How does a small helical protein hold on to a surface made mostly of loops? This site on Streptomyces cysteine dioxygenase mixes nonpolar side chains with acidic ones and exposed backbone, so a binder has to suit both oily and polar neighbours.

Target sequence: MQPPREHPVTVAEFAGLACSIAADRSQWEHLVAYDATTRWNHLLRTGPGYEAWLLSWVPGQGSGLHDHGRSSGVLTVLVGTLTERTGRGMRALSEGAQRVFAPGYVHEVVNDTLEPAASLHVYYPGLTEMPMHTSGRCAAHTDPRPVNA

Starting minibinder, 86 residues: SRYTIGDAVDALKKVLSREDAIKLARGFAFMFKLYKKQGFSDEEIRRRLKKAFRRVVNYPSIRRVVDDELAEELFEVLFDVAKDLF

The structures, and the effect of every sequence change, are inferred by computation rather than measured. Each trial alters the best binder so far, called the baseline, and its replacements carry forward only if they improve on it.

## Trial 1: Position 27

Gly27, in the binder's second helix, grazes target Leu114. Is phenylalanine in place of Gly27 positive, negative or neutral for affinity?

Result: Strongly positive, the prediction says, and this becomes the baseline. The ring rests against target Pro59 and Leu114, probably filling space that glycine leaves empty.

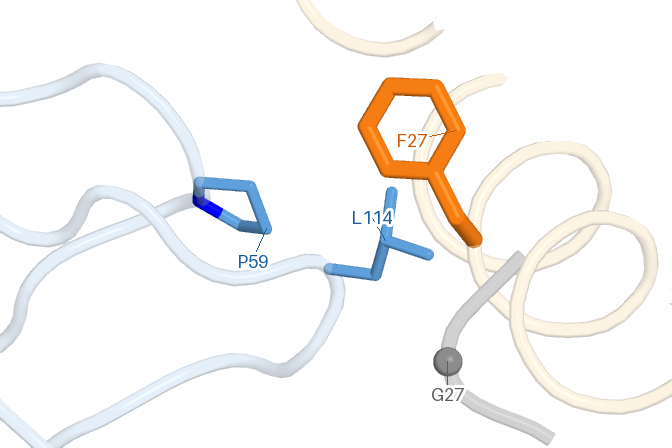
Phenylalanine (orange) in place of Gly27 (gray), with target Pro59 and Leu114 (blue). Dashes in these pictures mark polar contacts in a single prediction; a bond that most other predictions lack is treated as absent in the text.

## Trial 2: Positions 24 and 30

In helix 2, binder Leu24 brushes target Leu114, while Phe30 meets target Tyr34, Val58 and Pro116. With alanine in place of Leu24 and serine in place of Phe30, does the design bind more or less avidly?

Result: Far less avidly, by prediction. No reliable binding arrangement emerges. Lost nonpolar surface is a plausible cause, though either replacement could be responsible.

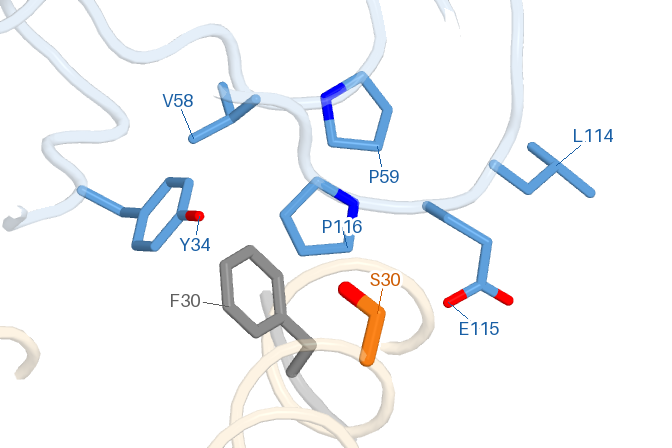
Serine in place of Phe30, near target Tyr34, Val58 and Pro116.

## Trial 3: Positions 40 and 55

The binder's loop residue Phe40 lies against target Thr37, and Arg55 in helix 3 skims target Gly60. Would glutamate in place of Phe40 and valine in place of Arg55 strengthen the grip?

Result: No, the predicted grip weakens. Val55 still skims Gly60, but Glu40 finds no lasting partner and binder Gln38 loses its hydrogen bond to target Asp35. The missing ring may be the larger cost.

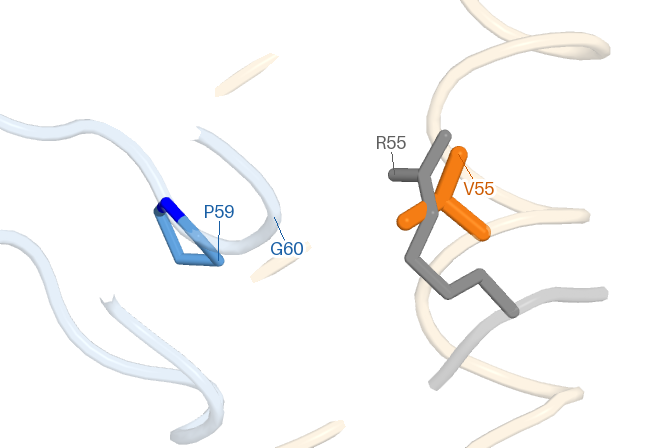
Valine in place of Arg55, near target Pro59 and Gly60.

## Trial 4: Positions 40 and 59

The binder's loop residue Tyr59 covers target Asp112, Thr113 and Leu114, hydrogen bonding to the backbone of the first two. Does leucine in place of Tyr59 strengthen binding, alongside glutamine in place of Phe40, the partner of target Thr37?

Result: No, computed binding gets weaker. Leu59 reaches only Asp112, and Gln40 makes no stable contact. Losing either ring could explain it.

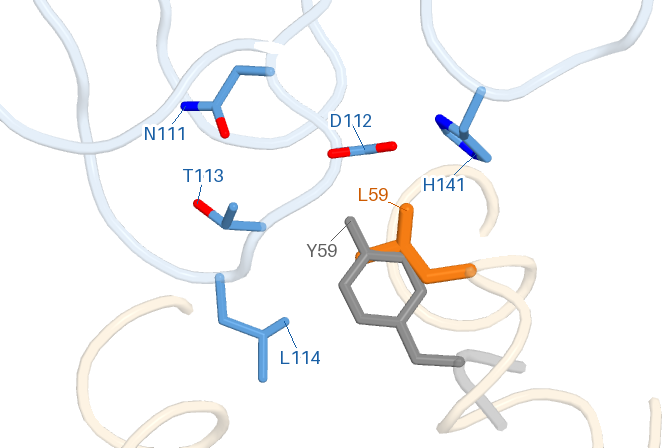
Leucine in place of Tyr59, near target Asp112, Thr113 and Leu114.

## Trial 5: Position 56

Val56, in the binder's third helix, touches target Leu114. How does glutamine in place of Val56 rate for affinity: positive, negative or neutral?

Result: Negative, as modelled. Gln56 keeps that contact, reaches target Pro59 and hydrogen bonds to the backbone of target Thr113. These gains don't explain the decline; perhaps burying a polar amide costs more than it returns.

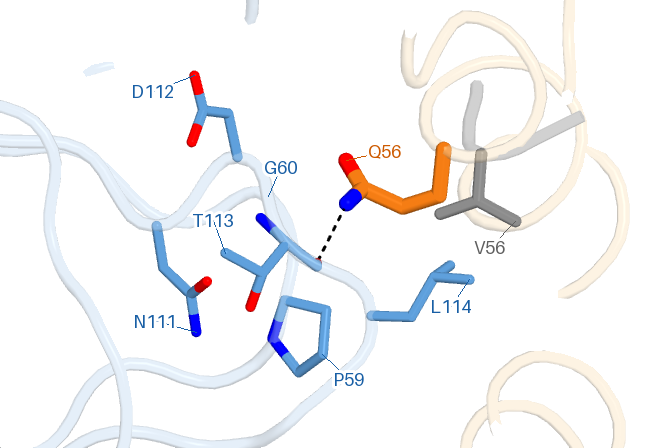
Glutamine in place of Val56, near target Pro59, Thr113 and Leu114.

## Trial 6: Positions 34 and 62

Binder Leu34 in helix 2 sits against target Tyr34 and Ala36, while Ile62 in helix 4 just reaches target Leu114. With phenylalanine in place of Leu34 and arginine in place of Ile62, is binding more or less avid?

Result: Much less avid in the prediction, which yields no convincing complex. Crowding by the ring or a charge beside Leu114 could be responsible.

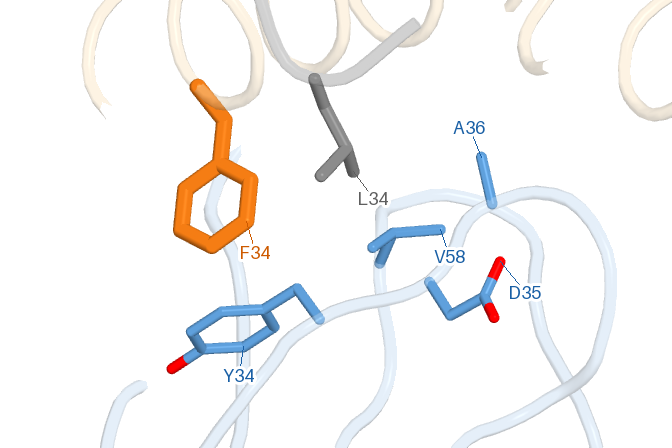
Phenylalanine in place of Leu34, near target Tyr34, Asp35 and Ala36.

## Trial 7: Position 23

Binder Lys23 in helix 2 leans on target Leu114. Would arginine in place of Lys23 tighten the grip?

Result: No, predicted binding stays roughly where it was, so lysine remains. Arg23 forms a salt bridge with target Glu115, possibly an even trade for the nonpolar contact.

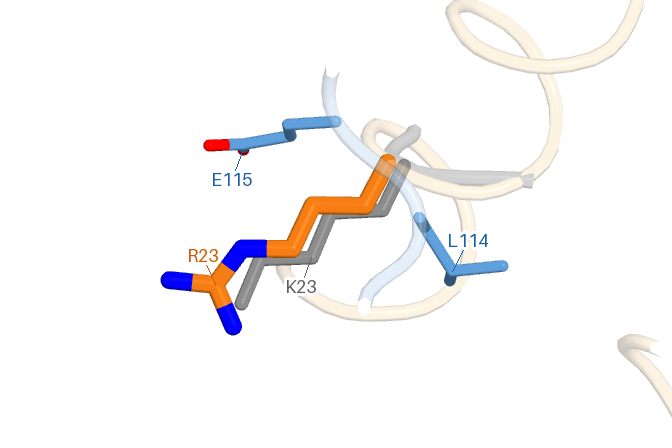
Arginine in place of Lys23, near target Leu114 and Glu115.

## Trial 8: Position 62

Binder Ile62 makes only glancing contact with target Leu114. Does alanine in place of Ile62 strengthen binding?

Result: No, modelled binding gets far weaker. Ala62 has no consistent target contact, and binder Phe30, Gln38 and Phe40 each lose packing. So slight an original contact cannot readily explain this; isoleucine may brace the binder's own fold.

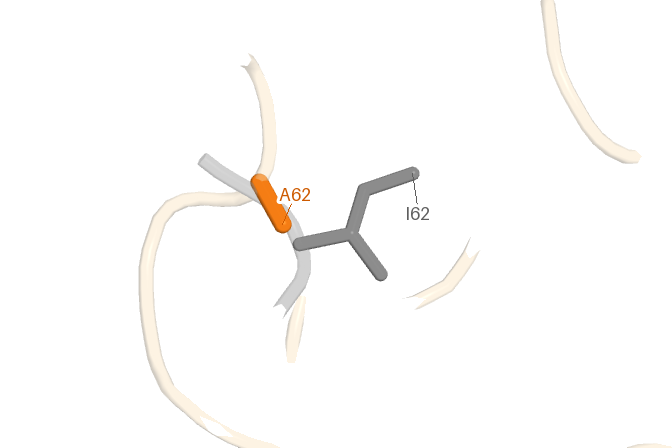
Alanine in place of Ile62, with the old binder overlaid on the new pose and no target residue close enough to draw.

## Trial 9: Positions 40 and 59

Binder Phe40 touches target Thr37, and Tyr59 spans target Asp112 to Leu114. Are histidine in place of Phe40 and phenylalanine in place of Tyr59 positive, negative or neutral for affinity?

Result: Negative, by computation. His40 only grazes Thr37, while Phe59 keeps its neighbours but lacks the hydroxyl for backbone hydrogen bonds. This trial cannot separate the two effects.

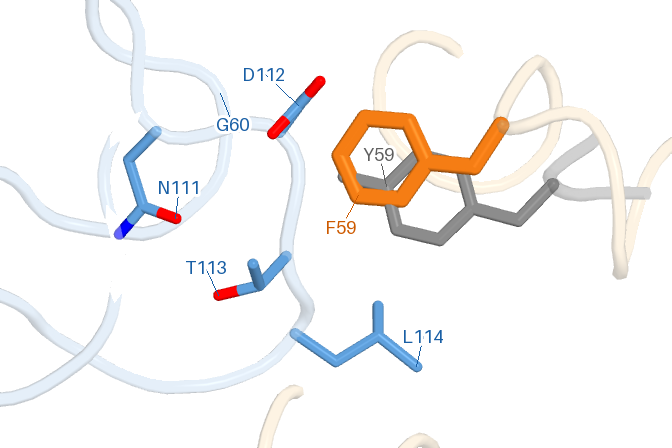
Phenylalanine in place of Tyr59, near target Asp112, Thr113 and Leu114.

## Trial 10: Positions 40 and 59

The same binder rings cover target Thr37 and the Asp112 loop. With asparagine in place of Phe40 and glutamate in place of Tyr59, does the design bind more or less avidly?

Result: Far less avidly, as predicted. Neither new residue keeps a dependable contact. Beyond the lost packing, target Asp112 may repel the glutamate.

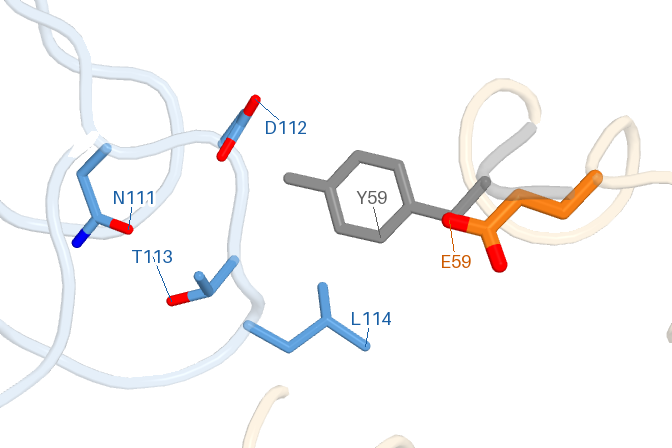
Glutamate in place of Tyr59, near target Asp112, Thr113 and Leu114.

## Trial 11: Positions 35 and 41

Binder Tyr35 in helix 2 touches target Ala36, while the binder's loop residue Ser41 has no regular target partner. Would leucine in place of Tyr35 and asparagine in place of Ser41 strengthen the grip?

Result: Yes, predicted binding strengthens, and both join the baseline. Leu35 keeps Ala36 and Asn41 stays unengaged, while binder Met31 and Arg48 now reach target Ala36 and Thr37, respectively. The smaller leucine may let the surfaces settle closer, though neither replacement is tested alone.

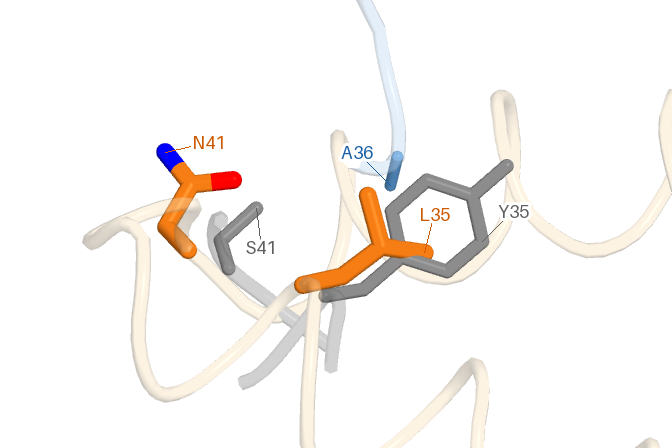
Leucine in place of Tyr35 and asparagine in place of Ser41, with target Ala36.

## Trial 12: Positions 27 and 35

Binder Phe27 rests on target Pro59, and Leu35 on target Ala36. Are valine in place of Phe27 and isoleucine in place of Leu35 positive, negative or neutral for affinity?

Result: Strongly negative, by prediction. Both keep their partners, adding target Leu114 and Thr37 respectively, but binder Gln38 and Phe40 lose contacts. Side chains branched next to the backbone may suit this helix poorly.

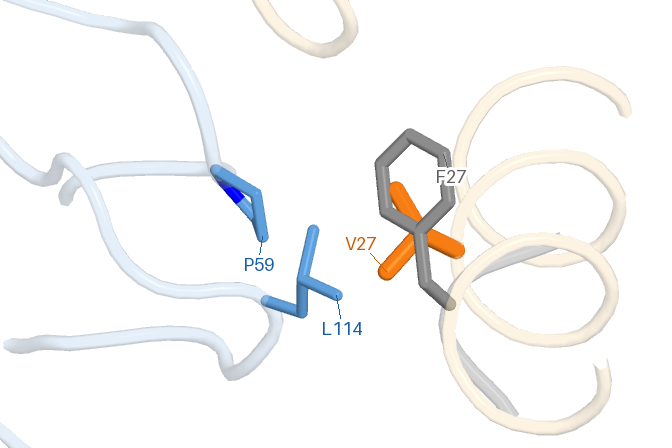
Valine in place of Phe27, near target Pro59 and Leu114.

## Trial 13: Positions 27 and 34

Binder Phe27 meets target Pro59, and Leu34 lies across target Tyr34, Asp35 and Ala36. With methionine in place of Phe27 and asparagine in place of Leu34, is binding more or less avid?

Result: Much less avid, as computed. The binder shifts: Met27 meets target Ala36 and Val58, while Asn34 touches target Leu114 and hydrogen bonds to the backbone of target Asp112. The original pair probably helps position the helix.

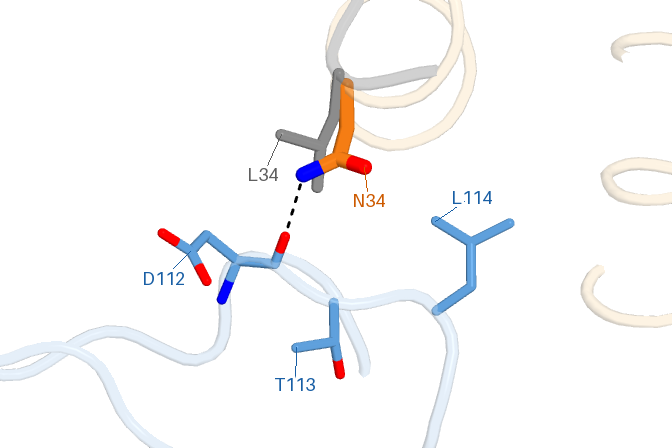
Asparagine in place of Leu34, near target Asp112 and Leu114, with the old binder overlaid on the new pose.

## Trial 14: Positions 24 and 34

Binder Leu24 contacts target Leu114, and Leu34 spans target Tyr34 to Ala36. Would isoleucine in place of both Leu24 and Leu34 strengthen the grip?

Result: No, the predicted grip weakens sharply. The contacts hardly explain it, since the only loss is between Ile34 and target Asp35. Isoleucine's branching may fit the helix less well.

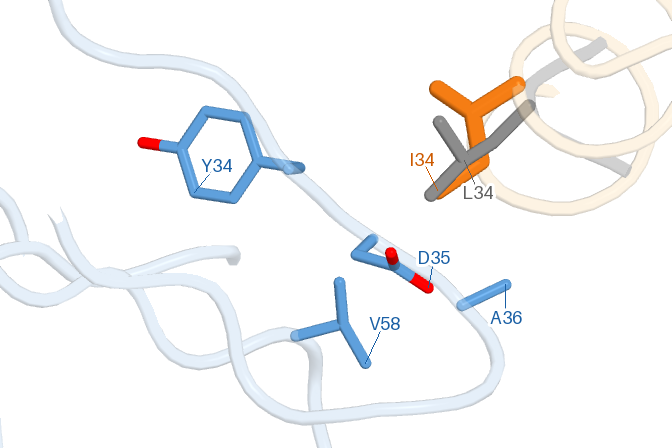
Isoleucine in place of Leu34, near target Tyr34, Asp35 and Ala36.

## Trial 15: Positions 30 and 62

Binder Phe30 nestles among target Tyr34, Val58 and Pro116, and Ile62 touches target Leu114. Do histidine in place of Phe30 and methionine in place of Ile62 strengthen binding?

Result: No, modelled binding gets far weaker. The binder moves, and neither new residue holds the target. A more polar ring, altered support from helix 4, or both may be responsible.

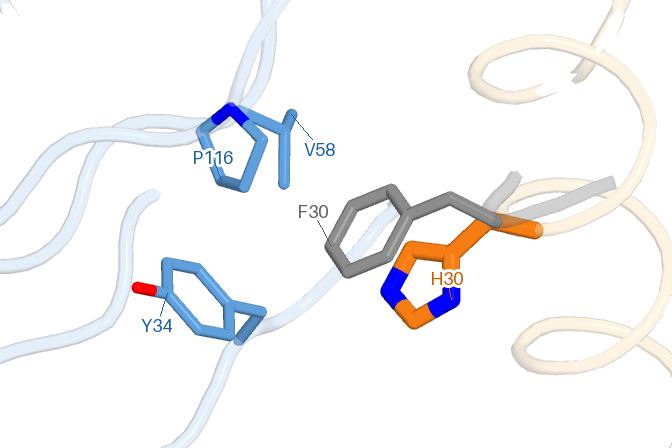
Histidine in place of Phe30, with target Tyr34, Val58 and Pro116.

## Trial 16: Positions 48 and 59

Binder Arg48 in helix 3 touches target Thr37. Tyr59 covers target Asp112 to Leu114 and hydrogen bonds to the Thr113 backbone. Are asparagine in place of Arg48 and phenylalanine in place of Tyr59 positive, negative or neutral for affinity?

Result: Positive, by prediction, and both are kept. Asn48 retains Thr37, while Phe59 gives up the hydrogen bond, keeps its packing and adds target Gly60. The hydroxyl appears dispensable here, which casts suspicion on His40 in trial 9, although the gain could come from Asn48.

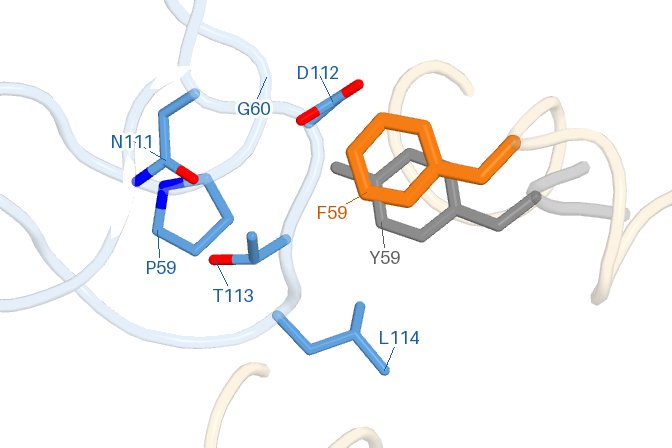
Phenylalanine in place of Tyr59, near target Gly60, Asp112, Thr113 and Leu114.

## What this target wants

The best design carries Phe27, Leu35, Asn41, Asn48 and Phe59, and is predicted to bind far better than the starting one, with a confidently modelled interface.

Final sequence: SRYTIGDAVDALKKVLSREDAIKLARFFAFMFKLLKKQGFNDEEIRRNLKKAFRRVVNFPSIRRVVDDELAEELFEVLFDVAKDLF

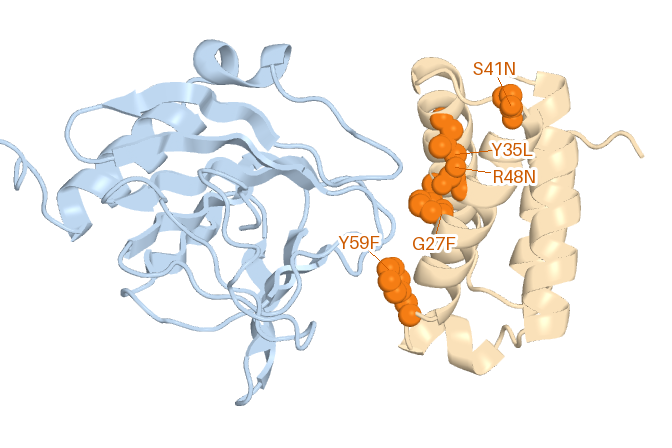
The final complex, with the target pale blue, the binder pale orange and the replaced side chains as orange spheres.

The predictions favor a largely nonpolar face on binder helix 2: Phe27 on target Pro59, Phe30 among target Tyr34, Val58 and Pro116, and Met31, Leu34 and Leu35 around target Ala36. Binder Gln38 adds hydrogen bonds to target Asp35 and the Ala36 backbone.

Around that face, they favor phenylalanine at binder position 40 against target Thr37, an aromatic ring at 59 along the target's Asp112 loop, and binder Leu24, Val56 and Ile62 around target Leu114.

They disfavor glutamine at 56 and alanine at 62. Paired replacements also argue, less directly, against polar residues at 30, 34 or 40, an acid at 59, and valine or isoleucine on the contact face of helix 2. An extra hydrogen bond or salt bridge alone is no reason to expect tighter binding here.